Editing a nanobody against an MmcQ/YjbR family protein

The surface this binder covers is a stretch of β-strands, together with the loops around them and one residue from a helix. It mixes aromatic and aliphatic side chains with polar and charged ones. It belongs to an MmcQ/YjbR family DNA-binding protein from Actinomycetes, and the binder is a nanobody (VHH) of 125 residues.

Target sequence: MASPDDVRTVALGLPEVDEKPHFGMPAFRVADKGFASVTKDHRRLFLHLDVADIEAELVHGDCQRLTRGATLIGLDADLMALDAERLQRLLLAAWRHRAPKKVLGRYES

Starting binder sequence: EVQLQASGGGFVQPGGSLRLSCAASGYTSNYYAVGWFRQAPGKEREFVSAIDTSGGSDTYYADSVKGRFTISRDNSKNTVYLQMNSLRAEDTATYYCAPGKYLIFADEADLYDYWGQGTQVTVSS

A model of the two together, with the target as the first chain:
Amino acid sequence: MASPDDVRTVALGLPEVDEKPHFGMPAFRVADKGFASVTKDHRRLFLHLDVADIEAELVHGDCQRLTRGATLIGLDADLMALDAERLQRLLLAAWRHRAPKKVLGRYES
Amino acid sequence: EVQLQASGGGFVQPGGSLRLSCAASGYTSNYYAVGWFRQAPGKEREFVSAIDTSGGSDTYYADSVKGRFTISRDNSKNTVYLQMNSLRAEDTATYYCAPGKYLIFADEADLYDYWGQGTQVTVSS
């Protein structure tokens, strides 16, 4: 089961990531673009993902959509439901979704 | 339906102060944050400040305004304020407030759906 410290460890291990909390919530940014945050009660992980990754993850039936109006923007996951492998995969996907092209080029080259 | 209206802009000299208001009409119980953003001509809309409206009073500021601007709210009037002190020429912009459905990513403009009309702030000698 994942903890906020697990999220911090994995996220900060990715290129160009820093932690910049807002509203008392741990929040992680790649080149100043937010991609992951943990709720104040440390129970939920919010991820900014592209639509394909969100829909693939929703098939498991243990996550919720994050939307703005009709627009799908991300995923709301229960930290208690995530194992280490799934956490790492989701955080990398969120990072990849938000990272600037120059950062992606350096990482994947 | 919630509607937010920004007001209180005007002309001010450098070093001066203004207080902006963001008044809500309708129910705001489904929104957990109010964010202030600004846009100068030829520039992208940038984050200024946000406040938790759900149960706490936590605040968050862009680095460029921290220490000079103060966001607050008055629950009895359903209004959020942005007190802007020590104003500079670079603070000149149209200021917008917007309701946030989530506390997460409150400083990301693309996660807000409704902007309303803004209020102009002009800092000039």

All structures and binding effects described here are computed, and none is measured. Residues are numbered sequentially along each chain, without an antibody numbering scheme, and CDR1, CDR2 and CDR3 are the nanobody's variable loops. Each trial edits the parent sequence, meaning the best binder design up to that point.

Trial 1. If we change Leu111 to Phe in CDR3, does the binder hold onto the target any differently? Result: Yes, it is predicted to hold on better. The starting design has no reliably modelled position on the target, whereas the variant settles with Phe111 against target His48 and Ile73. A broad aromatic ring probably covers this patch of imidazole and aliphatic carbon better than leucine can. Phe111 joins the parent sequence.

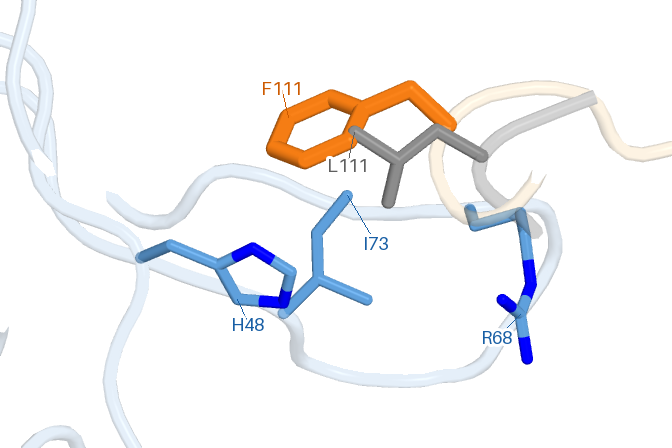
Leu111 to Phe beside target His48, Arg68 and Ile73, with the old side chain gray, the new one orange and target residues blue. These views use one predicted model apiece and draw its polar contacts as dashes; some don't hold up in repeat predictions, and the text doesn't count them.

Trial 2. How does Glu108 to Asp, in CDR3, affect the bound state? Result: Its computed stability is about the same. Glu108 forms salt bridges with target Arg29 and Arg98 and a hydrogen bond to the backbone of target Gly34. The shorter aspartate keeps only the Arg98 bridge, but adds a hydrogen bond to target His48, while binder Phe105 and Ala106 find extra packing. The gains and losses appear to cancel, and the parent sequence keeps Glu108.

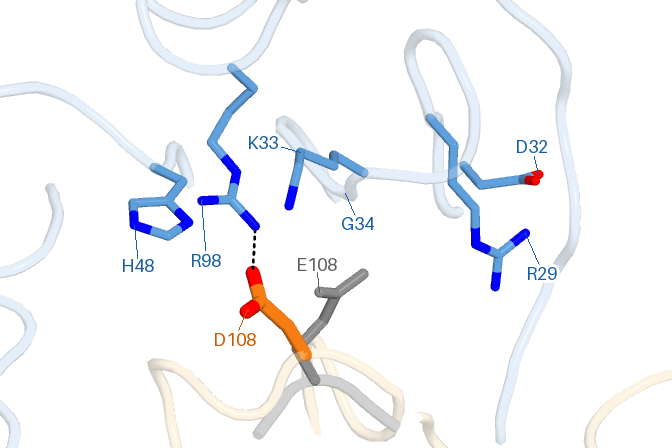
Glu108 to Asp, with target Arg29, Gly34, His48 and Arg98.

Trial 3. Would Leu103 to Gln together with Phe111 to Leu, both in CDR3, strengthen the binder's grip? Result: No, the predicted grip weakens. In the parent sequence, Leu103 rests on target Phe23, and Phe111 on target His48 and Ile73. The variant cannot be placed with confidence. Leu111 was already unconvincing in the starting design, so that reversal could explain the loss, and the effect of Gln103 is unknown. Neither edit is kept.

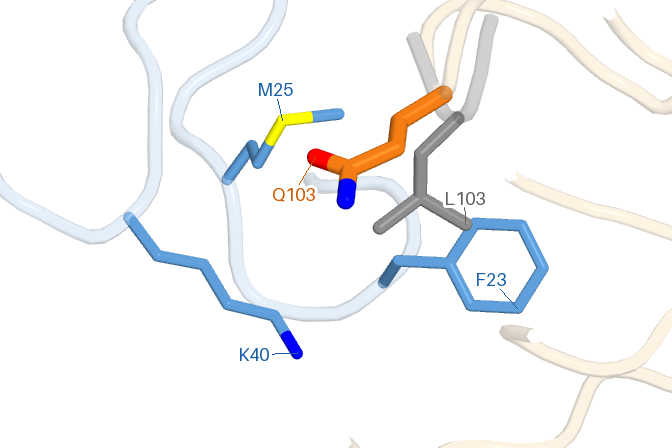
Leu103 to Gln, with target Phe23, Met25 and Lys40.

Trial 4. Does Ile104 to Val, in CDR3, enhance affinity over the parent sequence? Result: Yes, predicted affinity is enhanced. Valine touches the same target residues as isoleucine: Met25, Ser37 and Phe46. The gains come from its neighbours, as binder Tyr102 now reaches target Phe46 and binder Phe105 reaches target Phe46 and Leu47. Trimming the side chain may let the loop sit closer to the strands. Val104 is carried forward.

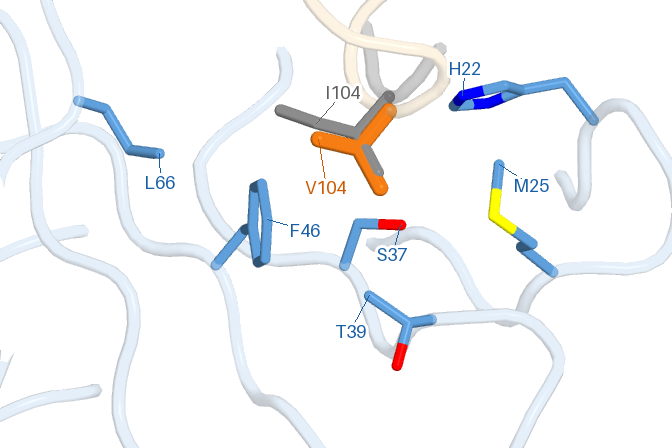
Ile104 to Val, with target Met25, Ser37, Thr39 and Phe46.

Trial 5. With Ala106 to Lys and Asp110 to Gly swapped into CDR3, does the binder hold on any differently? Result: Yes, its predicted hold is far weaker. Ala106 lies against target Phe23. Asp110 leans on target His48, forms salt bridges with target Arg68 and Arg98, and makes a backbone hydrogen bond with Arg68. After the edits, no dependable complex emerges. Adding a positive charge while removing a negative one plausibly suits these arginines poorly, though the two effects cannot be separated. Both edits are dropped.

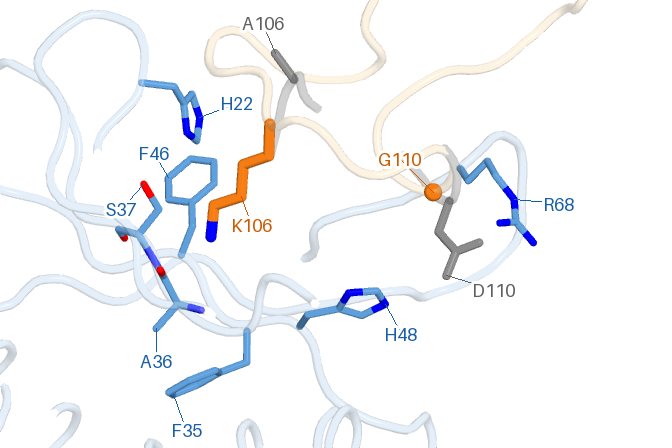
Ala106 to Lys and Asp110 to Gly laid onto the parent sequence's pose, with target His22, Phe46, His48 and Arg68.

Trial 6. What is the impact of Thr59 to Ile, in CDR2, on the bound state? Result: The modelled bound state is destabilised. Threonine and isoleucine each only graze target Phe23, so the contacts do not explain the decline. Thr59 stays.

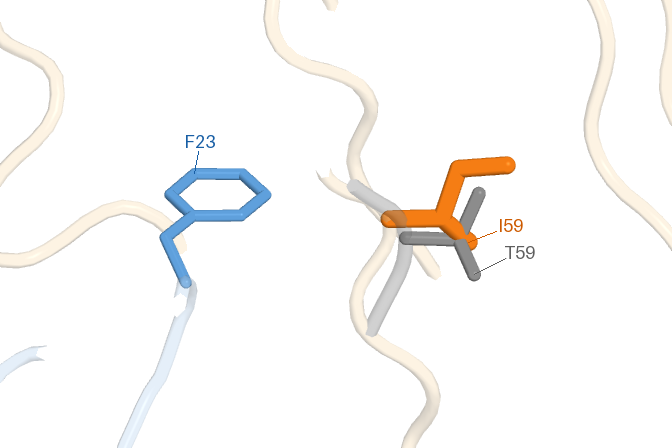
Thr59 to Ile, with target Phe23.

Trial 7. Would Asn30 to Ser in CDR1, combined with Val104 to Asn in CDR3, tighten the grip? Result: Yes, the pair is predicted to strengthen binding. Position 30 makes no lasting contact with the target in either form. Asn104 retains valine's packing on target Met25, Ser37 and Phe46, extends it to Thr39, and hydrogen-bonds to target Ser37 and the backbone of Val38. Elsewhere, binder Leu103 leaves target Met25, binder Asp110 loses its salt bridge to target Arg68, and binder Asp113 loses its hydrogen bond to the backbone of target Gly69. An amide that satisfies a partly polar site is the likelier source of the gain, although this trial alone cannot assign it. Both edits enter the parent sequence.

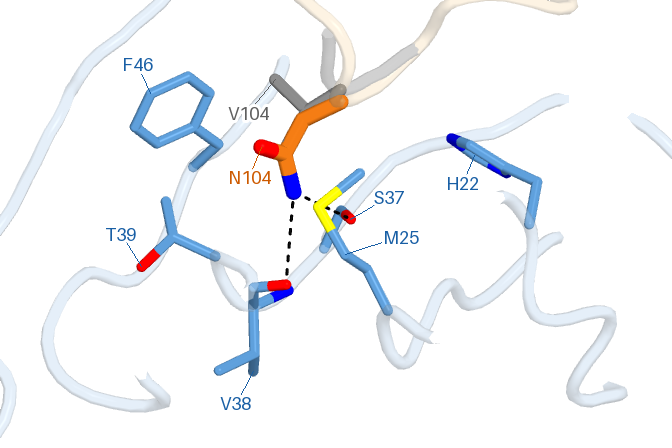
Val104 to Asn, with target Met25, Ser37, Val38, Thr39 and Phe46.

Trial 8. Does the Asp110 to Pro variant in CDR3 show higher affinity than the parent sequence? Result: No, computed affinity is greatly diminished. Proline preserves the packing on target His48 and the backbone hydrogen bond with target Arg68, but it has no charge to pair with target Arg98. A new contact between binder Phe105 and target Ser37 does not compensate. The missing salt bridge is a likely cause, and proline's rigid ring may also strain the loop. Asp110 is retained.

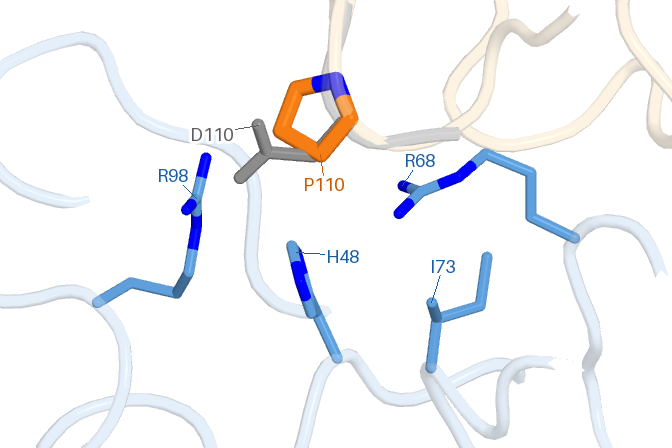
Asp110 to Pro, with target His48, Arg68, Ile73 and Arg98.

Trial 9. If we change Gly100 to Ser in CDR3, does the binder's hold change? Result: Not really; the prediction is much as before. Neither residue stays in touch with the target. Nearby, binder Lys101 and Asp113 gain hydrogen bonds to the target backbone at Thr67 and Gly69, respectively, and binder Ala106 meets target His22. Against that, binder Asp52 loses its salt bridge to target Lys40, and binder Leu103 its backbone hydrogen bond to target His22. These shifts seem to balance, and Gly100 remains.

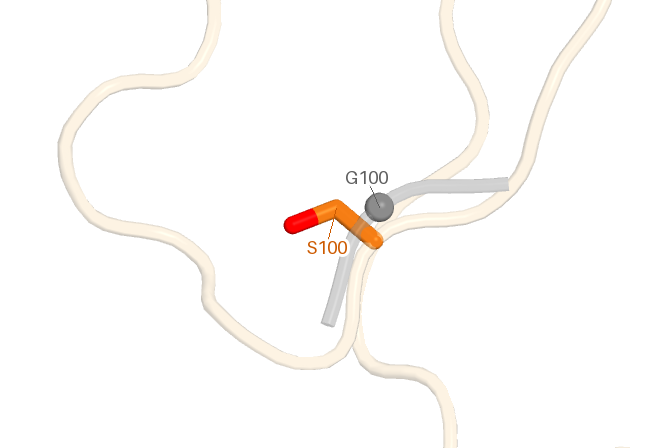
Gly100 to Ser, with no target residue close enough to draw.

Trial 10. How would you characterise the effect of Asn104 to Val on the bound state? Result: The bound state is predicted to be destabilised. Valine still sits against target Met25, Ser37 and Phe46, but gives up the contact with Thr39 and the hydrogen bonds to Ser37 and Val38. Binder Leu103 also loses its bond to target His22, and binder Glu108 its packing on target Gly34. Because Ser30 is unchanged, this comparison isolates position 104 and supports the inference that the amide's hydrogen bonds matter. The parent sequence keeps Asn104.

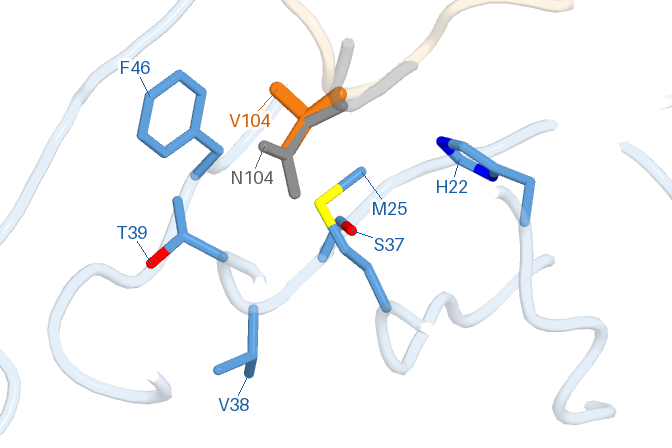
Asn104 to Val, with target Met25, Ser37, Val38, Thr39 and Phe46.

Trial 11. Would Thr59 to Tyr, in CDR2, strengthen how the binder grips the target? Result: No, predicted binding stays roughly where it was. Like threonine, tyrosine only brushes target Phe23. Binder Leu103 trades its hydrogen bond to target His22 for contact with target Met25, and binder Asp58 loses its salt bridge to target Lys40. Since this large ring is tolerated, size alone is unlikely to explain the isoleucine result in trial 6. The edit is not adopted.

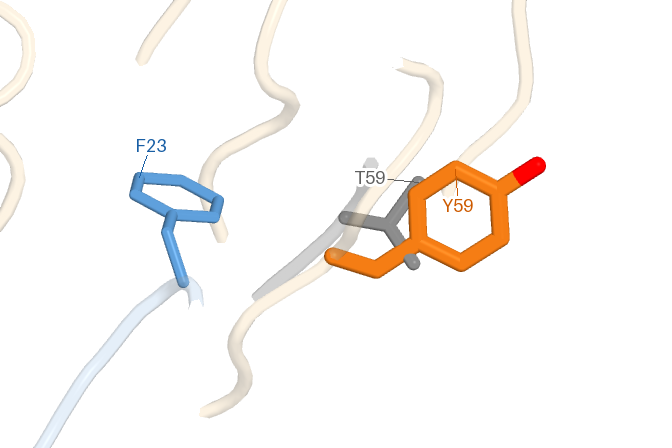
Thr59 to Tyr, with target Phe23.

Trial 12. Is affinity enhanced by Tyr102 to Asp in CDR3? Result: No, expected affinity falls steeply. Tyr102 lays its ring against target Phe46 and Leu66 and hydrogen-bonds to the backbone of target Thr67. With aspartate, the binder has no well-defined placement. A short, charged side chain probably can neither cover that hydrophobic patch nor reach the same backbone partner. Tyr102 stays.

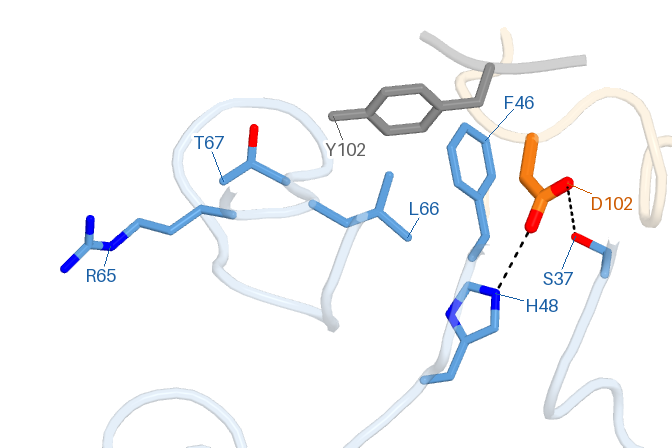
Tyr102 to Asp, with target Phe46, His48, Leu66 and Thr67.

Trial 13. Does the binder hold on any differently after Leu103 to Thr in CDR3? Result: Not really; the computed hold is about the same. Threonine keeps leucine's contact with target Phe23. The backbone hydrogen bond from position 103 to target His22 disappears, but binder Ala106 now makes one to that histidine and also rests against it. The loop seems able to engage target His22 in more than one way. Leu103 remains in the parent sequence.

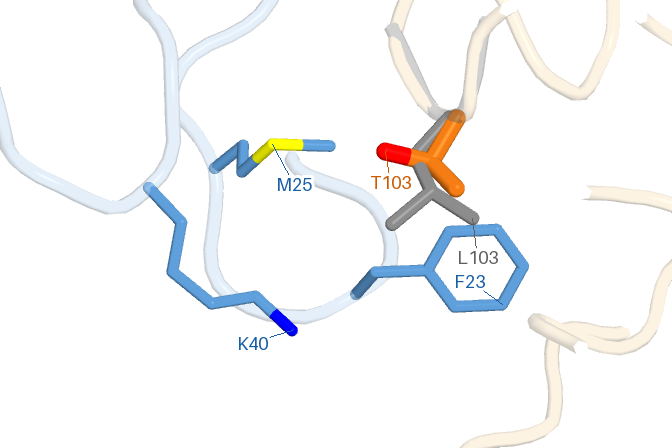
Leu103 to Thr, with target Phe23, Met25 and Lys40.

Trial 14. What does Tyr112 to Ser, in CDR3, do to the bound state? Result: The modelled bound state is severely destabilised. Tyr112 has only glancing contact with target Arg68, yet the serine variant yields no trustworthy binding arrangement. Direct contacts do not account for so large an effect. The ring may instead support the shape of CDR3 from within the nanobody. The edit is discarded.

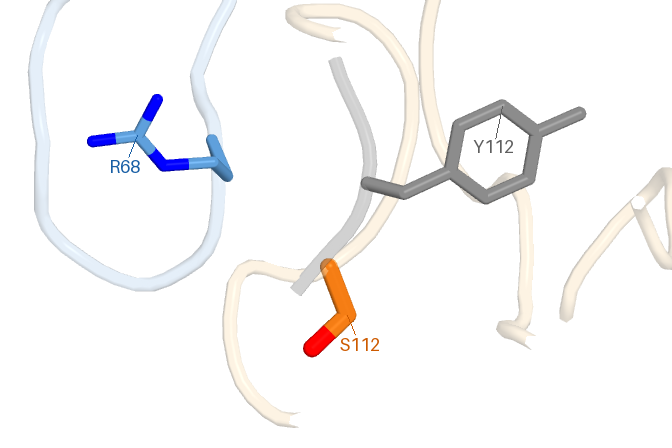
Tyr112 to Ser laid onto the parent sequence's pose, with target Arg68.

Trial 15. Would Phe111 to Asp, in CDR3, give a firmer grip? Result: No, it is predicted to weaken the grip. Phe111 now covers target His48, Leu66 and Ile73, whereas aspartate offers only a hydrogen bond to His48. Among other shifts, binder Phe105 loses contact with target Leu47, and binder Tyr60 loses its hydrogen bond to target Arg29. Together with trial 1, this suggests that the patch rewards broad aromatic packing, which a polar contact does not replace. Phe111 is kept.

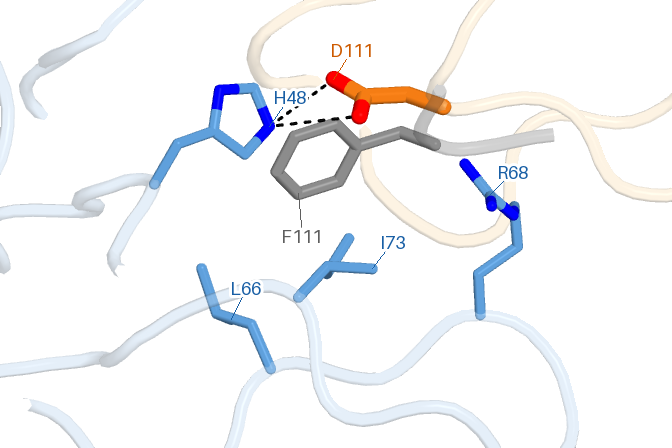
Phe111 to Asp, with target His48, Leu66, Arg68 and Ile73.

Trial 16. Does Asp58 to Met, in CDR2, raise affinity above that of the parent sequence? Result: No, predicted affinity is comparable. Both side chains lie against target Phe23, but methionine cannot form aspartate's salt bridge to target Lys40. The backbone hydrogen bond from binder Leu103 to target His22 also goes. The bridge appears dispensable, perhaps because binder Asp52 pairs with the same lysine. Asp58 stays.

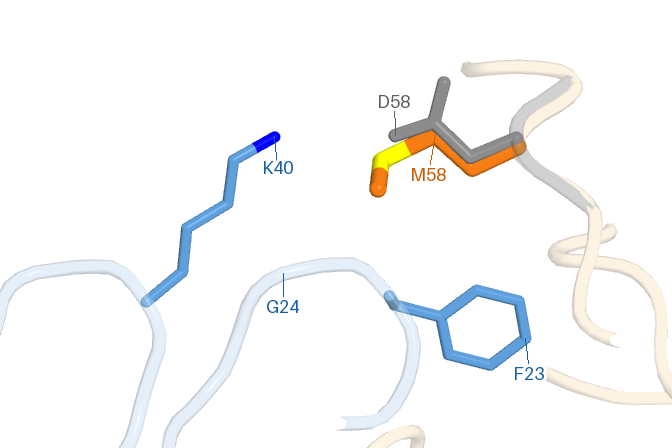
Asp58 to Met, with target Phe23, Gly24 and Lys40.

Trial 17. If we swap in Ala106 to Asp in CDR3, is the binder's hold any different? Result: Yes, it is predicted to lose much of its hold. Alanine's methyl group sits against target Phe23, and the aspartate variant finds no convincing position on the target. A carboxylate is larger and costly to strip of water, so it probably fits poorly beside the ring. The lysine in trial 5 is consistent with a preference for something small and nonpolar, though it came with another edit. Ala106 is retained.

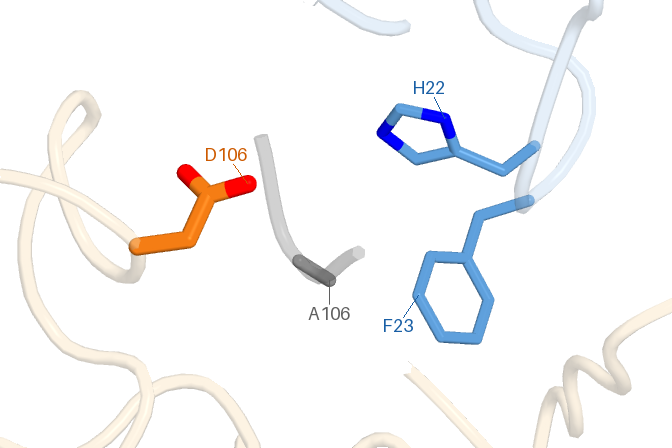
Ala106 to Asp laid onto the parent sequence's pose, with target His22 and Phe23.

Trial 18. How does the bound state respond to Tyr102 to Leu in CDR3? Result: It is computed to be strongly destabilised. Tyrosine's packing on target Phe46 and Leu66 and its hydrogen bond to target Thr67 give way to a complex too uncertain to interpret. Since both leucine and aspartate fare badly, hydrophobic character alone seems insufficient. The site probably needs tyrosine's ring, its hydrogen bonding, or both. The parent sequence is unchanged.

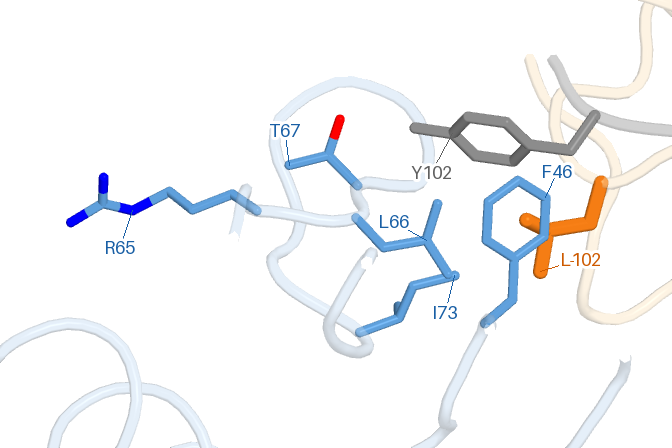
Tyr102 to Leu, with target Phe46, Leu66, Thr67 and Ile73.

Trial 19. Would Tyr112 to Trp, in CDR3, strengthen the grip? Result: No, the predicted grip is far weaker. Tyr112 scarcely meets target Arg68, but with tryptophan the binder's placement becomes unreliable, and again the contacts do not say why. A larger aromatic is thus as poorly tolerated as a small polar residue, which suggests that the loop depends on tyrosine's particular shape. Tyr112 stays.

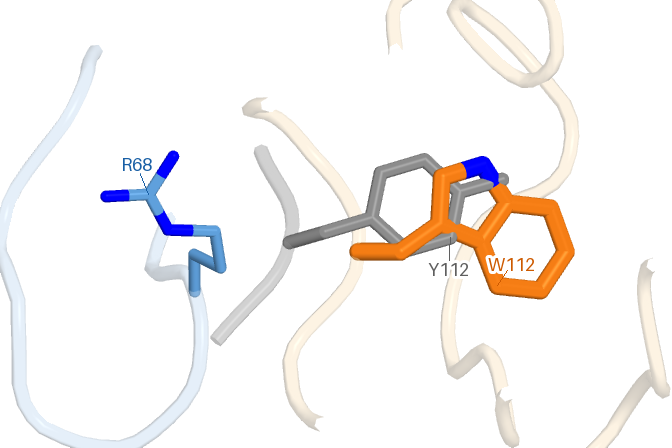
Tyr112 to Trp, with target Arg68.

The best design overall is the one from trial 7, which is predicted to bind far better than the start and has a confidently modelled interface. Its net edits are Asn30 to Ser, Ile104 to Asn and Leu111 to Phe. The last two have support from single edits, while Ser30 has no demonstrated benefit of its own.

Final binder sequence: EVQLQASGGGFVQPGGSLRLSCAASGYTSSYYAVGWFRQAPGKEREFVSAIDTSGGSDTYYADSVKGRFTISRDNSKNTVYLQMNSLRAEDTATYYCAPGKYLNFADEADFYDYWGQGTQVTVSS

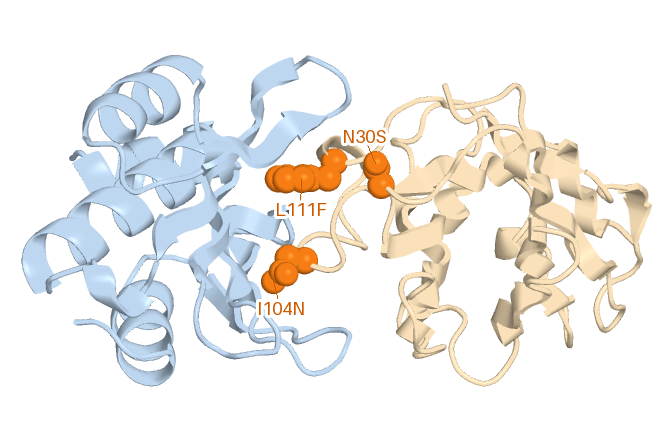
The whole final complex, with the target pale blue, the binder pale orange and the side chains that differ from the start as orange spheres.

What does this target want from a binder? The predictions favor a CDR3 that spreads aromatic rings across the strands: Tyr102 on target Phe46 and Leu66, Phe111 on target His48, Leu66 and Ile73, and the unedited Phe105 over target Gly34 to Ala36 and Phe46 to His48. Among these rings, they favor asparagine at binder position 104, where it can both pack and hydrogen-bond near target Ser37 and Val38, and a small nonpolar residue at binder position 106 beside target Phe23.

Around that core, the models pair binder acids with the target's basic residues. Asp110 and Glu108 meet target Arg98, Asp107 meets target Arg29, and Asp52 and Asp58 meet target Lys40. Of the acids tested, Asp110 looks the hardest to replace. Binder Ala50, Asp52, Asp58 and framework Tyr60 also help enclose target Phe23. There is some latitude in the binder, since Met58, Tyr59, Ser100, Thr103 and Asp108 each leave predicted binding about level.

The predictions disfavor aspartate at binder positions 102, 106 and 111, leucine in place of the rings at 102 and 111, proline at 110 and isoleucine at 59. They also favor leaving binder Tyr112 alone, however little of the target it touches.